Shaping an antibody interface against a YdeI/OmpD-associated protein

The target is a YdeI/OmpD-associated family protein from Chryseobacterium: MYSQLSSSKTEVTVSLIEDKEERIVEIADDIVSVFNENPDEKGLFDKMSYTHKKKYIRRIEEAKKPETRENRKIKMIQMILEGKKGI

The starting binder is an antibody Fv: VH: QVQLPESGPRLVKPSETLSLTCSVSGESISNEGYEWTWIRQHPGKGLEWIGNIDFNGTAQYSPSLKTRLTISIDTSKNQFYLRLNSATAADTAVYYCARSTELLSSSSTNYFGMDVWGQGTTVTVSS VL: DIVMTQSPLSLPVTPGEPASISCRSSQSLLWDPDYQDLDWYLQKPGQSPQLLIYLASKRFSGVPDRFSGSGSGTYFTLKISRVEAEDVGVYYCMQGFFIPETFGQGTKVEIK

Predicted structure:
Amino acid sequence: MYSQLSSSKTEVTVSLIEDKEERIVEIADDIVSVFNENPDEKGLFDKMSYTHKKKYIRRIEEAKKPETRENRKIKMIQMILEGKKGI
Amino acid sequence: QVQLPESGPRLVKPSETLSLTCSVSGESISNEGYEWTWIRQHPGKGLEWIGNIDFNGTAQYSPSLKTRLTISIDTSKNQFYLRLNSATAADTAVYYCARSTELLSSSSTNYFGMDVWGQGTTVTVSS
Amino acid sequence: DIVMTQSPLSLPVTPGEPASISCRSSQSLLWDPDYQDLDWYLQKPGQSPQLLIYLASKRFSGVPDRFSGSGSGTYFTLKISRVEAEDVGVYYCMQGFFIPETFGQGTKVEIK
Repeated sequence: MYSQLSSSKTEVTVSLIEDKEERIVEIADDIVSVFNENPDEKGLFDKMSYTHKKKYIRRIEEAKKPETRENRKIKMIQMILEGKKGI
Repeated sequence: QVQLPESGPRLVKPSETLSLTCSVSGESISNEGYEWTWIRQHPGKGLEWIGNIDFNGTAQYSPSLKTRLTISIDTSKNQFYLRLNSATAADTAVYYCARSTELLSSSSTNYFGMDVWGQGTTVTVSS
Repeated sequence: DIVMTQSPLSLPVTPGEPASISCRSSQSLLWDPDYQDLDWYLQKPGQSPQLLIYLASKRFSGVPDRFSGSGSGTYFTLKISRVEAEDVGVYYCMQGFFIPETFGQGTKVEIK
């Protein structure tokens, strides 16, 4: 595997593109699965700006070890939920 | 050099719409590395985040203002806007626009906070 | 909303003395040690705010090295090693990760 920008991810077709189409953050399959288990948090995530979404996804993707990646996915859901409580 | 002058009417009557423009000069508003933010400061008080907008037109709003607030962007004019409906005296403040810089590079995402601010414009809501 | 609480709210200093301002968040800002979206701003009298510190501890370009930020989780500190006359103004901490983004109440630093 080359880098955290690997095209082997199965999410949307683009990562960083021109503004004539809405740019979408690529989301790896394992993160999609976490969102499927947490639909309210997915709804909140989907309303975030591109930059805010990138903060979450990039931190998960930077994990070198599988256990770190899992912990970061769990923490992401907690952080999104805590933001919901501040509505 | 990047500048963010705010403009718009400085006196607004109660119940009318407070409308401001932030004109971005020295760079493109379409840069994906930035978010464009409105902040206000009531007389003698601290700073209050109002909301922001990104190059895609996705806006985020303070919950306390959300029902009256619209932030929009016009990339062809290199401007973004604040509209606050049904103004009251409680909306009297200095309004700032600001740029939040995000460095979306290689191995990490950096966040620089609000690194460029406008000079501020005072809006008074009064009969 | 995440409440950011600064202490002290007023800080009279003599030039050349150190100054320290604390900021507490009502919830942890710790995503991991390398990413805590906590900023410090200075608003000098009659001016717009200016960024001093981002990501809790990183000095923004052009900010003198007498300014330093530290802290993690719920407790953060801005230190000025030797206050100069141009450092007077109101200092704000801000969290930028949770919506709405929120500022502390401000700490007014002034020459006594």

The site is mostly helical and rich in positive charge, carrying Lys54, Lys55, Arg58, Arg59, Arg72 and Lys75, with Arg23 on a loop. The stretch from Ser49 to His52 offers hydrogen bonds, while Tyr56 and Met79 offer hydrophobic surface.

Numbering is sequential along each chain. Antibody residues are marked heavy-chain or light-chain, and unmarked residues belong to the target. Every structure and binding outcome here is a computed prediction, with no measurement behind it. Each candidate is built from and compared with the incumbent, the best design so far.

The first candidate has aspartate in place of heavy-chain Glu35 and threonine in place of light-chain Gly96. The result is a predicted gain. The shorter acid in CDR-H1 keeps its hydrogen bond to Ser49 and adds one to Thr51, while the threonine in CDR-L3 bonds to Lys55 through its backbone. The pose shifts, trading the salt bridge between light-chain Asp32 and Arg59 for one between light-chain Asp34 and Arg72. Either replacement could be responsible, and both are carried forward.

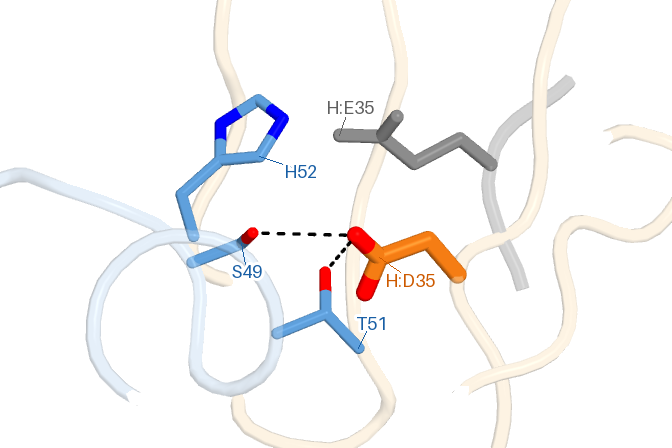
Aspartate (orange) in place of heavy-chain Glu35 (gray), with target Ser49, Thr51 and His52 (blue). These views use one predicted model apiece and draw its polar contacts as dashes; some don't hold up in repeat predictions, and the text doesn't count them.

Next come tryptophan in place of heavy-chain Asp35, histidine in place of heavy-chain Gln60, tyrosine in place of heavy-chain Leu103 and glutamate in place of light-chain Asp32. This candidate is expected to be a much weaker binder. In the incumbent, these positions respectively bond to Ser49 and Thr51, bond to His52, graze Arg58 and pair with Arg72. The candidate cannot be placed reliably on the target, so crowding by tryptophan is only one possible cause.

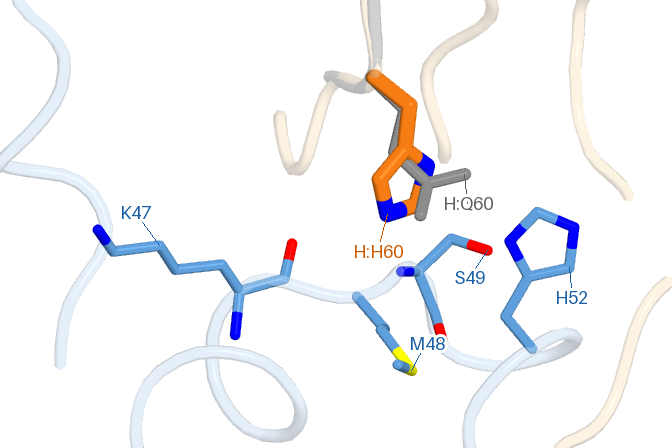
Histidine in place of heavy-chain Gln60, laid onto the earlier pose, with target Lys47, Met48, Ser49 and His52.

Glutamine in place of heavy-chain Gly33 leaves predicted binding about the same. The glycine has no steady contact, and the new side chain only brushes Thr51. As the pose shifts, heavy-chain Leu103 meets Lys54 but heavy-chain Asn110 leaves Lys55 and Arg58, perhaps an even trade. The glycine stays.

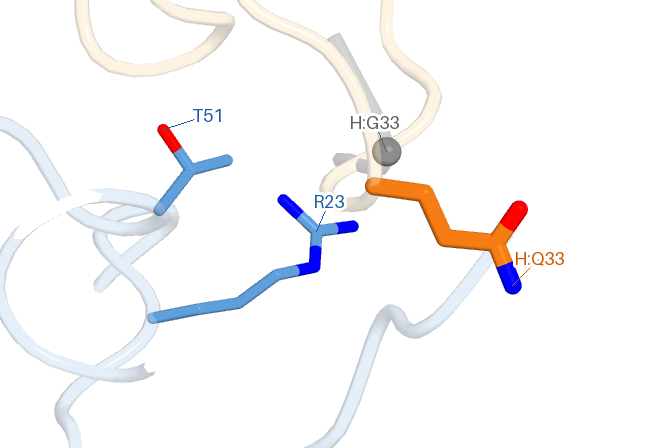
Glutamine in place of heavy-chain Gly33, with target Arg23 and Thr51.

With tyrosine in place of light-chain Asp37 and glycine in place of light-chain Glu101, little change in binding is expected. The tyrosine still lies against Lys55 but gives up the salt bridges to Lys55 and Arg59, and the glycine loses a faint contact with His52. New contacts in a shifted pose, including a hydrogen bond from light-chain Trp31 to the Lys55 backbone, may compensate. Neither replacement is kept.

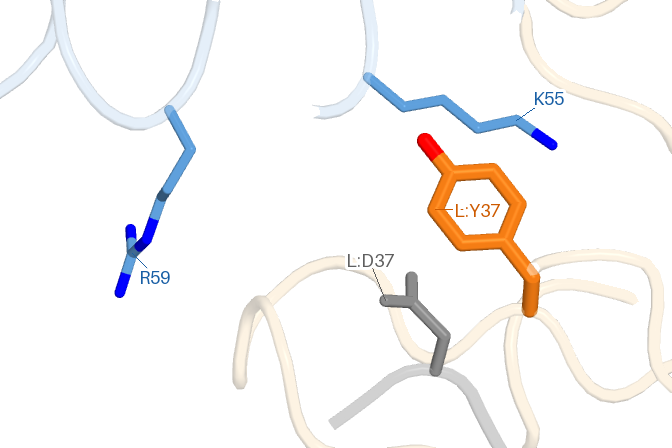
Tyrosine in place of light-chain Asp37, with target Lys55 and Arg59.

Asparagine in place of heavy-chain Ser107 is predicted to be neutral. Both small polar residues merely skim Glu62, suggesting that this CDR-H3 position is peripheral. The incumbent stands.

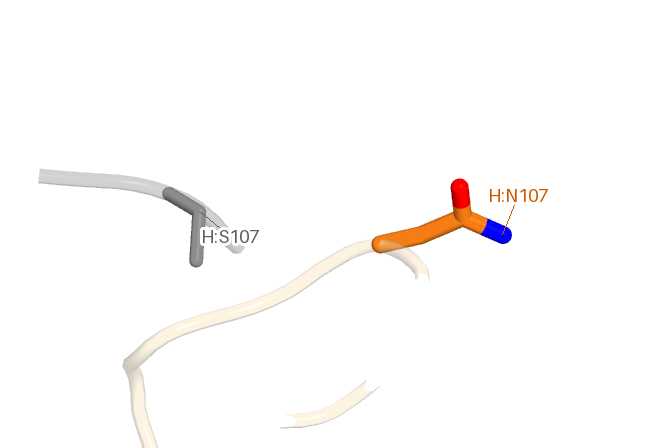
Asparagine in place of heavy-chain Ser107, with the old binder laid onto the new pose and no target residue near enough to draw.

Glutamine in place of heavy-chain Tyr61, together with methionine in place of light-chain Asp37, gives a predicted loss and is dropped. No dependable model of the complex emerges. Methionine cannot form the aspartate's salt bridges to Lys55 and Arg59, but their removal was tolerated in an earlier candidate. The heavy-chain tyrosine has no steady target contact, so the contacts leave the loss unexplained.

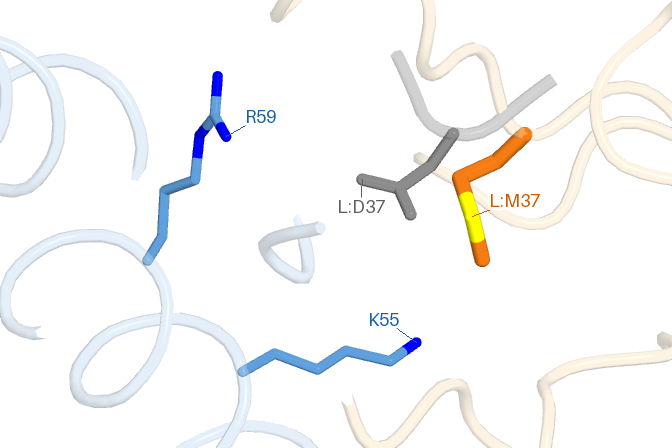
Methionine in place of light-chain Asp37, with target Lys55 and Arg59.

Another candidate carries arginine in place of heavy-chain Asp35 and aspartate in place of heavy-chain Glu102. The predicted loss is large, and its pose is uncertain. The original glutamate only grazes Thr51 and Lys54, whereas the original aspartate bonds to Ser49 and Thr51. A long cation plausibly fits that spot poorly on so basic a surface, though its effect is not isolated. Both replacements are discarded.

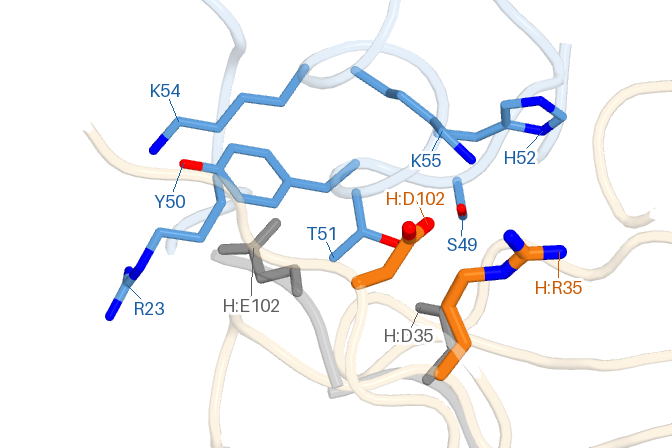
Aspartate in place of heavy-chain Glu102 and arginine in place of heavy-chain Asp35, with target residues including Ser49, Thr51 and Lys54.

In CDR-H3, tyrosine in place of heavy-chain Asn110 and aspartate in place of heavy-chain Tyr111 are expected to make a stronger binder. The new ring keeps the asparagine's contacts with Lys55 and Arg58 and reaches Lys54, while its backbone bonds to Arg59. The aspartate exchanges packing against Lys55 for salt bridges to Lys55 and Arg59. Lysine and arginine have hydrocarbon stems and charged tips, so a ring beside an acid may satisfy both parts. This candidate becomes the incumbent.

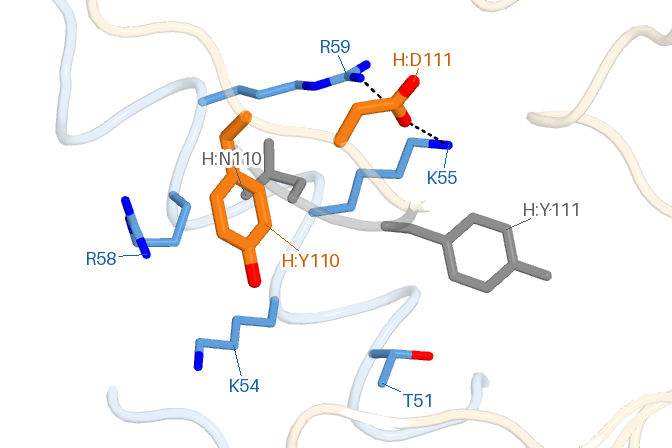
Tyrosine in place of heavy-chain Asn110 and aspartate in place of heavy-chain Tyr111, with target Thr51, Lys54, Lys55, Arg58 and Arg59.

Valine in place of heavy-chain Tyr110 is then combined with glutamate in place of light-chain Tyr35, tyrosine in place of light-chain Phe98 and phenylalanine in place of light-chain Ile99. A large predicted loss rules the set out. Valine reaches only Arg58, and neighboring heavy-chain Asp111 loses its salt bridges. The glutamate gives up packing against Arg59 and Arg72 and a hydrogen bond to Glu62, while the new tyrosine leaves Met79, Glu82 and Gly83. The phenylalanine finds Gly86 and Ile87, apparently too little to offset such widespread damage.

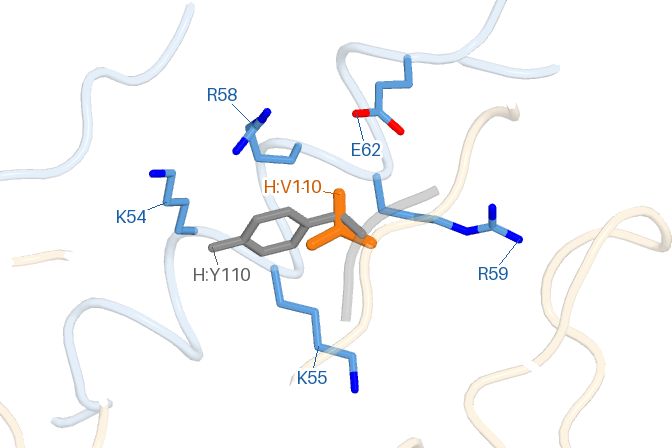
Valine in place of heavy-chain Tyr110, with target Lys54, Lys55, Arg58, Arg59 and Glu62.

Isoleucine in place of light-chain Tyr35 and asparagine in place of light-chain Phe97 bring no clear predicted change. Isoleucine loses the bond to Glu62 but still rests on Arg59 and Arg72, hinting that packing matters more there. Asparagine keeps Met79 and loses Tyr56. The incumbent retains both rings.

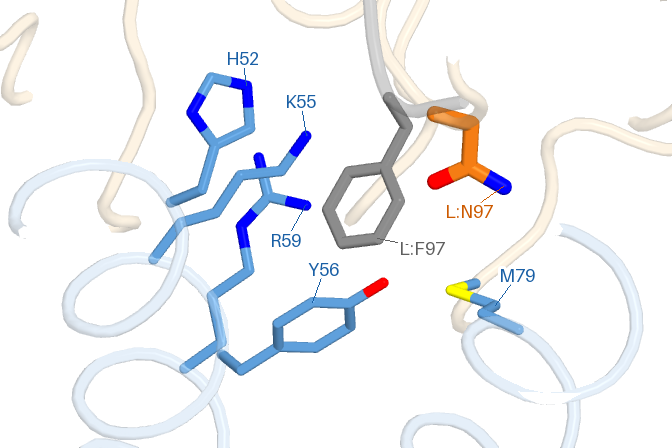
Asparagine in place of light-chain Phe97, with target residues including Tyr56 and Met79.

Isoleucine in place of light-chain Phe98 yields a predicted gain and is adopted. The smaller hydrophobic residue keeps Met79 and Glu82 and loses Gly83, which does not itself explain the gain. It may let the heavy chain settle differently: heavy-chain Asp35 gains a hydrogen bond to His52, heavy-chain Gln60 gains one to Ser49, and heavy-chain Thr58 meets Met48, although heavy-chain Asp111 loses its bridge to Lys55.

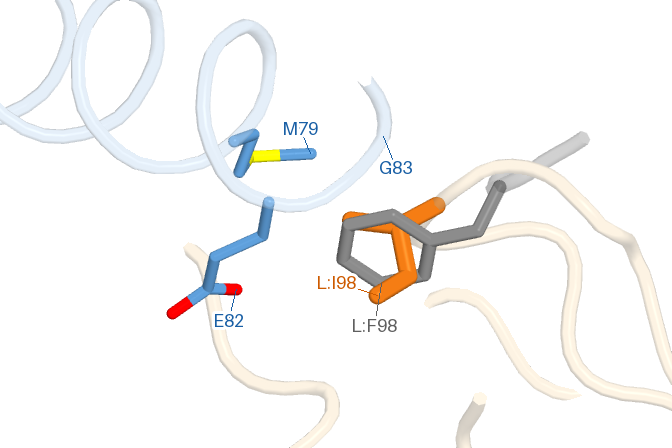
Isoleucine in place of light-chain Phe98, with target Met79, Glu82 and Gly83.

The candidate with aspartate in place of heavy-chain Glu32 and proline in place of light-chain Ile98 is expected to be a weaker binder. The shorter acid still touches Arg23 and Tyr50 but loses the salt bridge to one and the hydrogen bond to the other. Proline preserves contact with Met79 and Glu82, yet nearby light-chain Thr96 loses its backbone bond to Lys55. Shorter reach or an altered loop could each contribute, and neither replacement is kept.

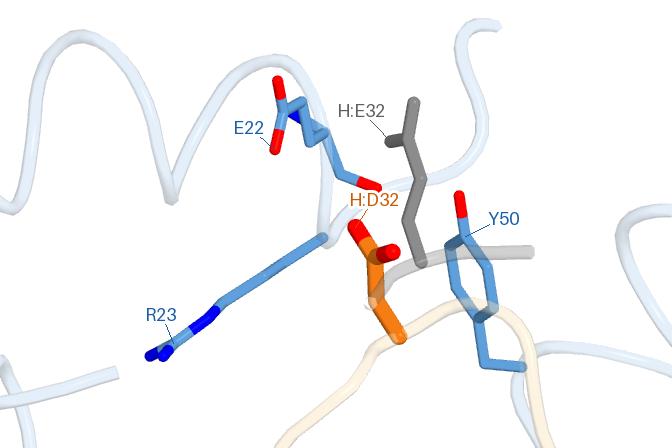
Aspartate in place of heavy-chain Glu32, with target Glu22, Arg23 and Tyr50.

Glutamine in place of heavy-chain Asp54 and asparagine in place of light-chain Asp32 produce a large predicted loss. The heavy-chain acid lies against Ser49 and bonds to the Tyr50 backbone, and the light-chain acid pairs with Arg72. Neutralizing both probably reduces attraction to the basic site, but there is no trustworthy pose to confirm this. The aspartates stay.

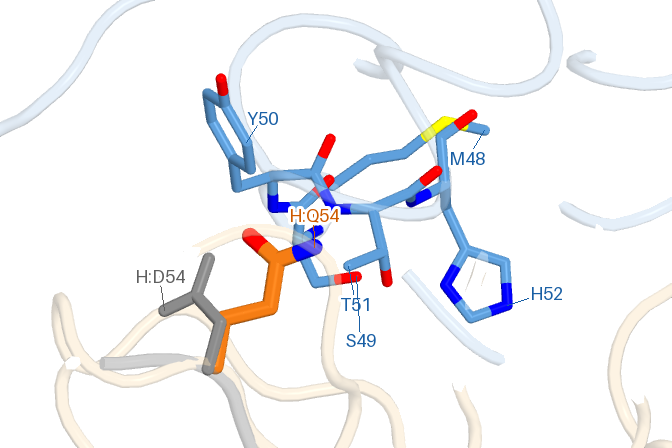
Glutamine in place of heavy-chain Asp54, laid onto the earlier pose, with target Met48 through His52.

The next candidate has glutamate in place of heavy-chain Gln60, phenylalanine in place of both heavy-chain Tyr110 and light-chain Trp31, and tyrosine in place of light-chain Glu101. It is expected to be a stronger binder and becomes the incumbent. The new glutamate keeps the bonds to Ser49 and adds one to His52, just as the light-chain tyrosine gives one up. The heavy-chain phenylalanine still covers Lys54, Lys55 and Arg58, without the backbone bond to Arg59. The light-chain phenylalanine retains Tyr56, Arg59, Arg72 and Met79 and adds Lys75, which also bonds to the backbone of light-chain Leu30. The credit cannot be divided among the four.

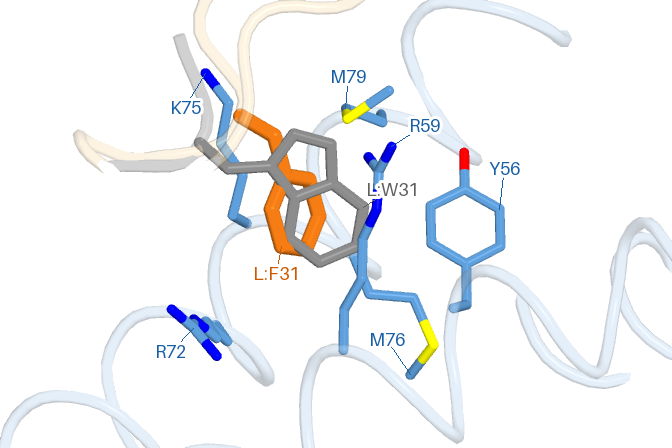
Phenylalanine in place of light-chain Trp31, with target Tyr56, Arg59, Arg72, Lys75, Met76 and Met79.

Aspartate in place of heavy-chain Asn56 and arginine in place of heavy-chain Phe110 arrive with methionine in place of light-chain Phe31 and phenylalanine in place of light-chain Tyr35. The outcome is a large predicted loss. The arginine makes no steady contact, possibly repelled by the basic cluster that the ring covered. Methionine loses Tyr56, the new phenylalanine cannot bond to Glu62, and the aspartate remains at the margin, near Tyr50. None is retained.

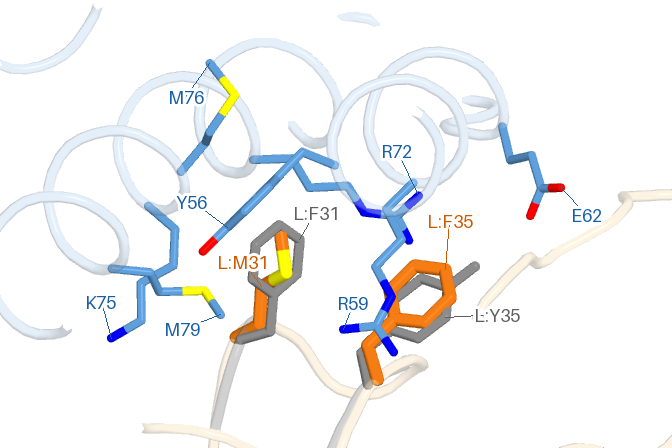
Methionine in place of light-chain Phe31 and phenylalanine in place of light-chain Tyr35, with target residues including Tyr56, Arg59, Glu62 and Arg72.

With tyrosine in place of heavy-chain Phe112, predicted binding is essentially unchanged. Either ring rests against Thr51 and Lys55, and the added hydroxyl finds no hydrogen bond on the target. The phenylalanine stays.

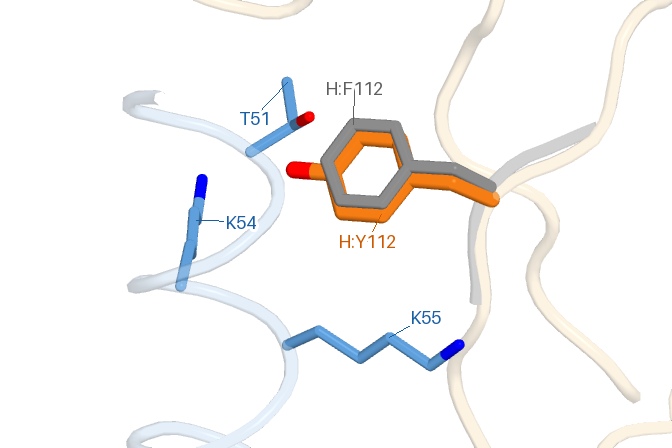
Tyrosine in place of heavy-chain Phe112, with target Thr51, Lys54 and Lys55.

The best design differs from the start at heavy-chain Asp35, Glu60, Phe110 and Asp111 and at light-chain Phe31, Thr96, Ile98 and Tyr101. Its interface is modelled with confidence, and it is expected to be a much stronger binder than the starting antibody.

Its sequence is: VH: QVQLPESGPRLVKPSETLSLTCSVSGESISNEGYDWTWIRQHPGKGLEWIGNIDFNGTAEYSPSLKTRLTISIDTSKNQFYLRLNSATAADTAVYYCARSTELLSSSSTFDFGMDVWGQGTTVTVSS VL: DIVMTQSPLSLPVTPGEPASISCRSSQSLLFDPDYQDLDWYLQKPGQSPQLLIYLASKRFSGVPDRFSGSGSGTYFTLKISRVEAEDVGVYYCMQTFIIPYTFGQGTKVEIK

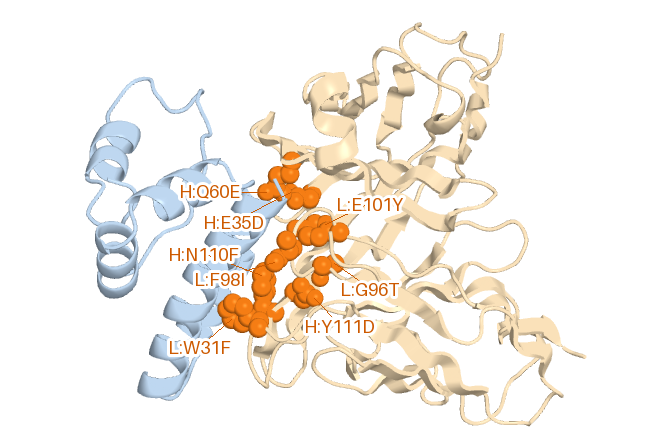
The final complex, with the target pale blue, the binder pale orange and the side chains that differ from the start as orange spheres.

For this target, the predictions favor acids and aromatic rings side by side over the basic helical surface. Heavy-chain Asp111 and light-chain Asp37 pair with target Lys55 and Arg59, while light-chain Asp32 and Asp34 pair with target Arg72. Rings at heavy-chain 110 and light-chain 31 supply broad packing, supported by a hydrophobic side chain at light-chain 35. At light-chain 98, isoleucine is preferred to phenylalanine. Around target Ser49 to His52 and Arg23, the favored residues are acids of suitable reach: aspartate at heavy-chain 35 and 54, and glutamate at heavy-chain 32 and 60.

The predictions disfavor candidates that put bulk or positive charge at heavy-chain 35, exchange the ring at heavy-chain 110 for valine or arginine, shorten the acid at heavy-chain 32, or neutralize heavy-chain 54 and light-chain 32 together. Each of these cautions comes from combined replacements, so the share of any single position remains an inference.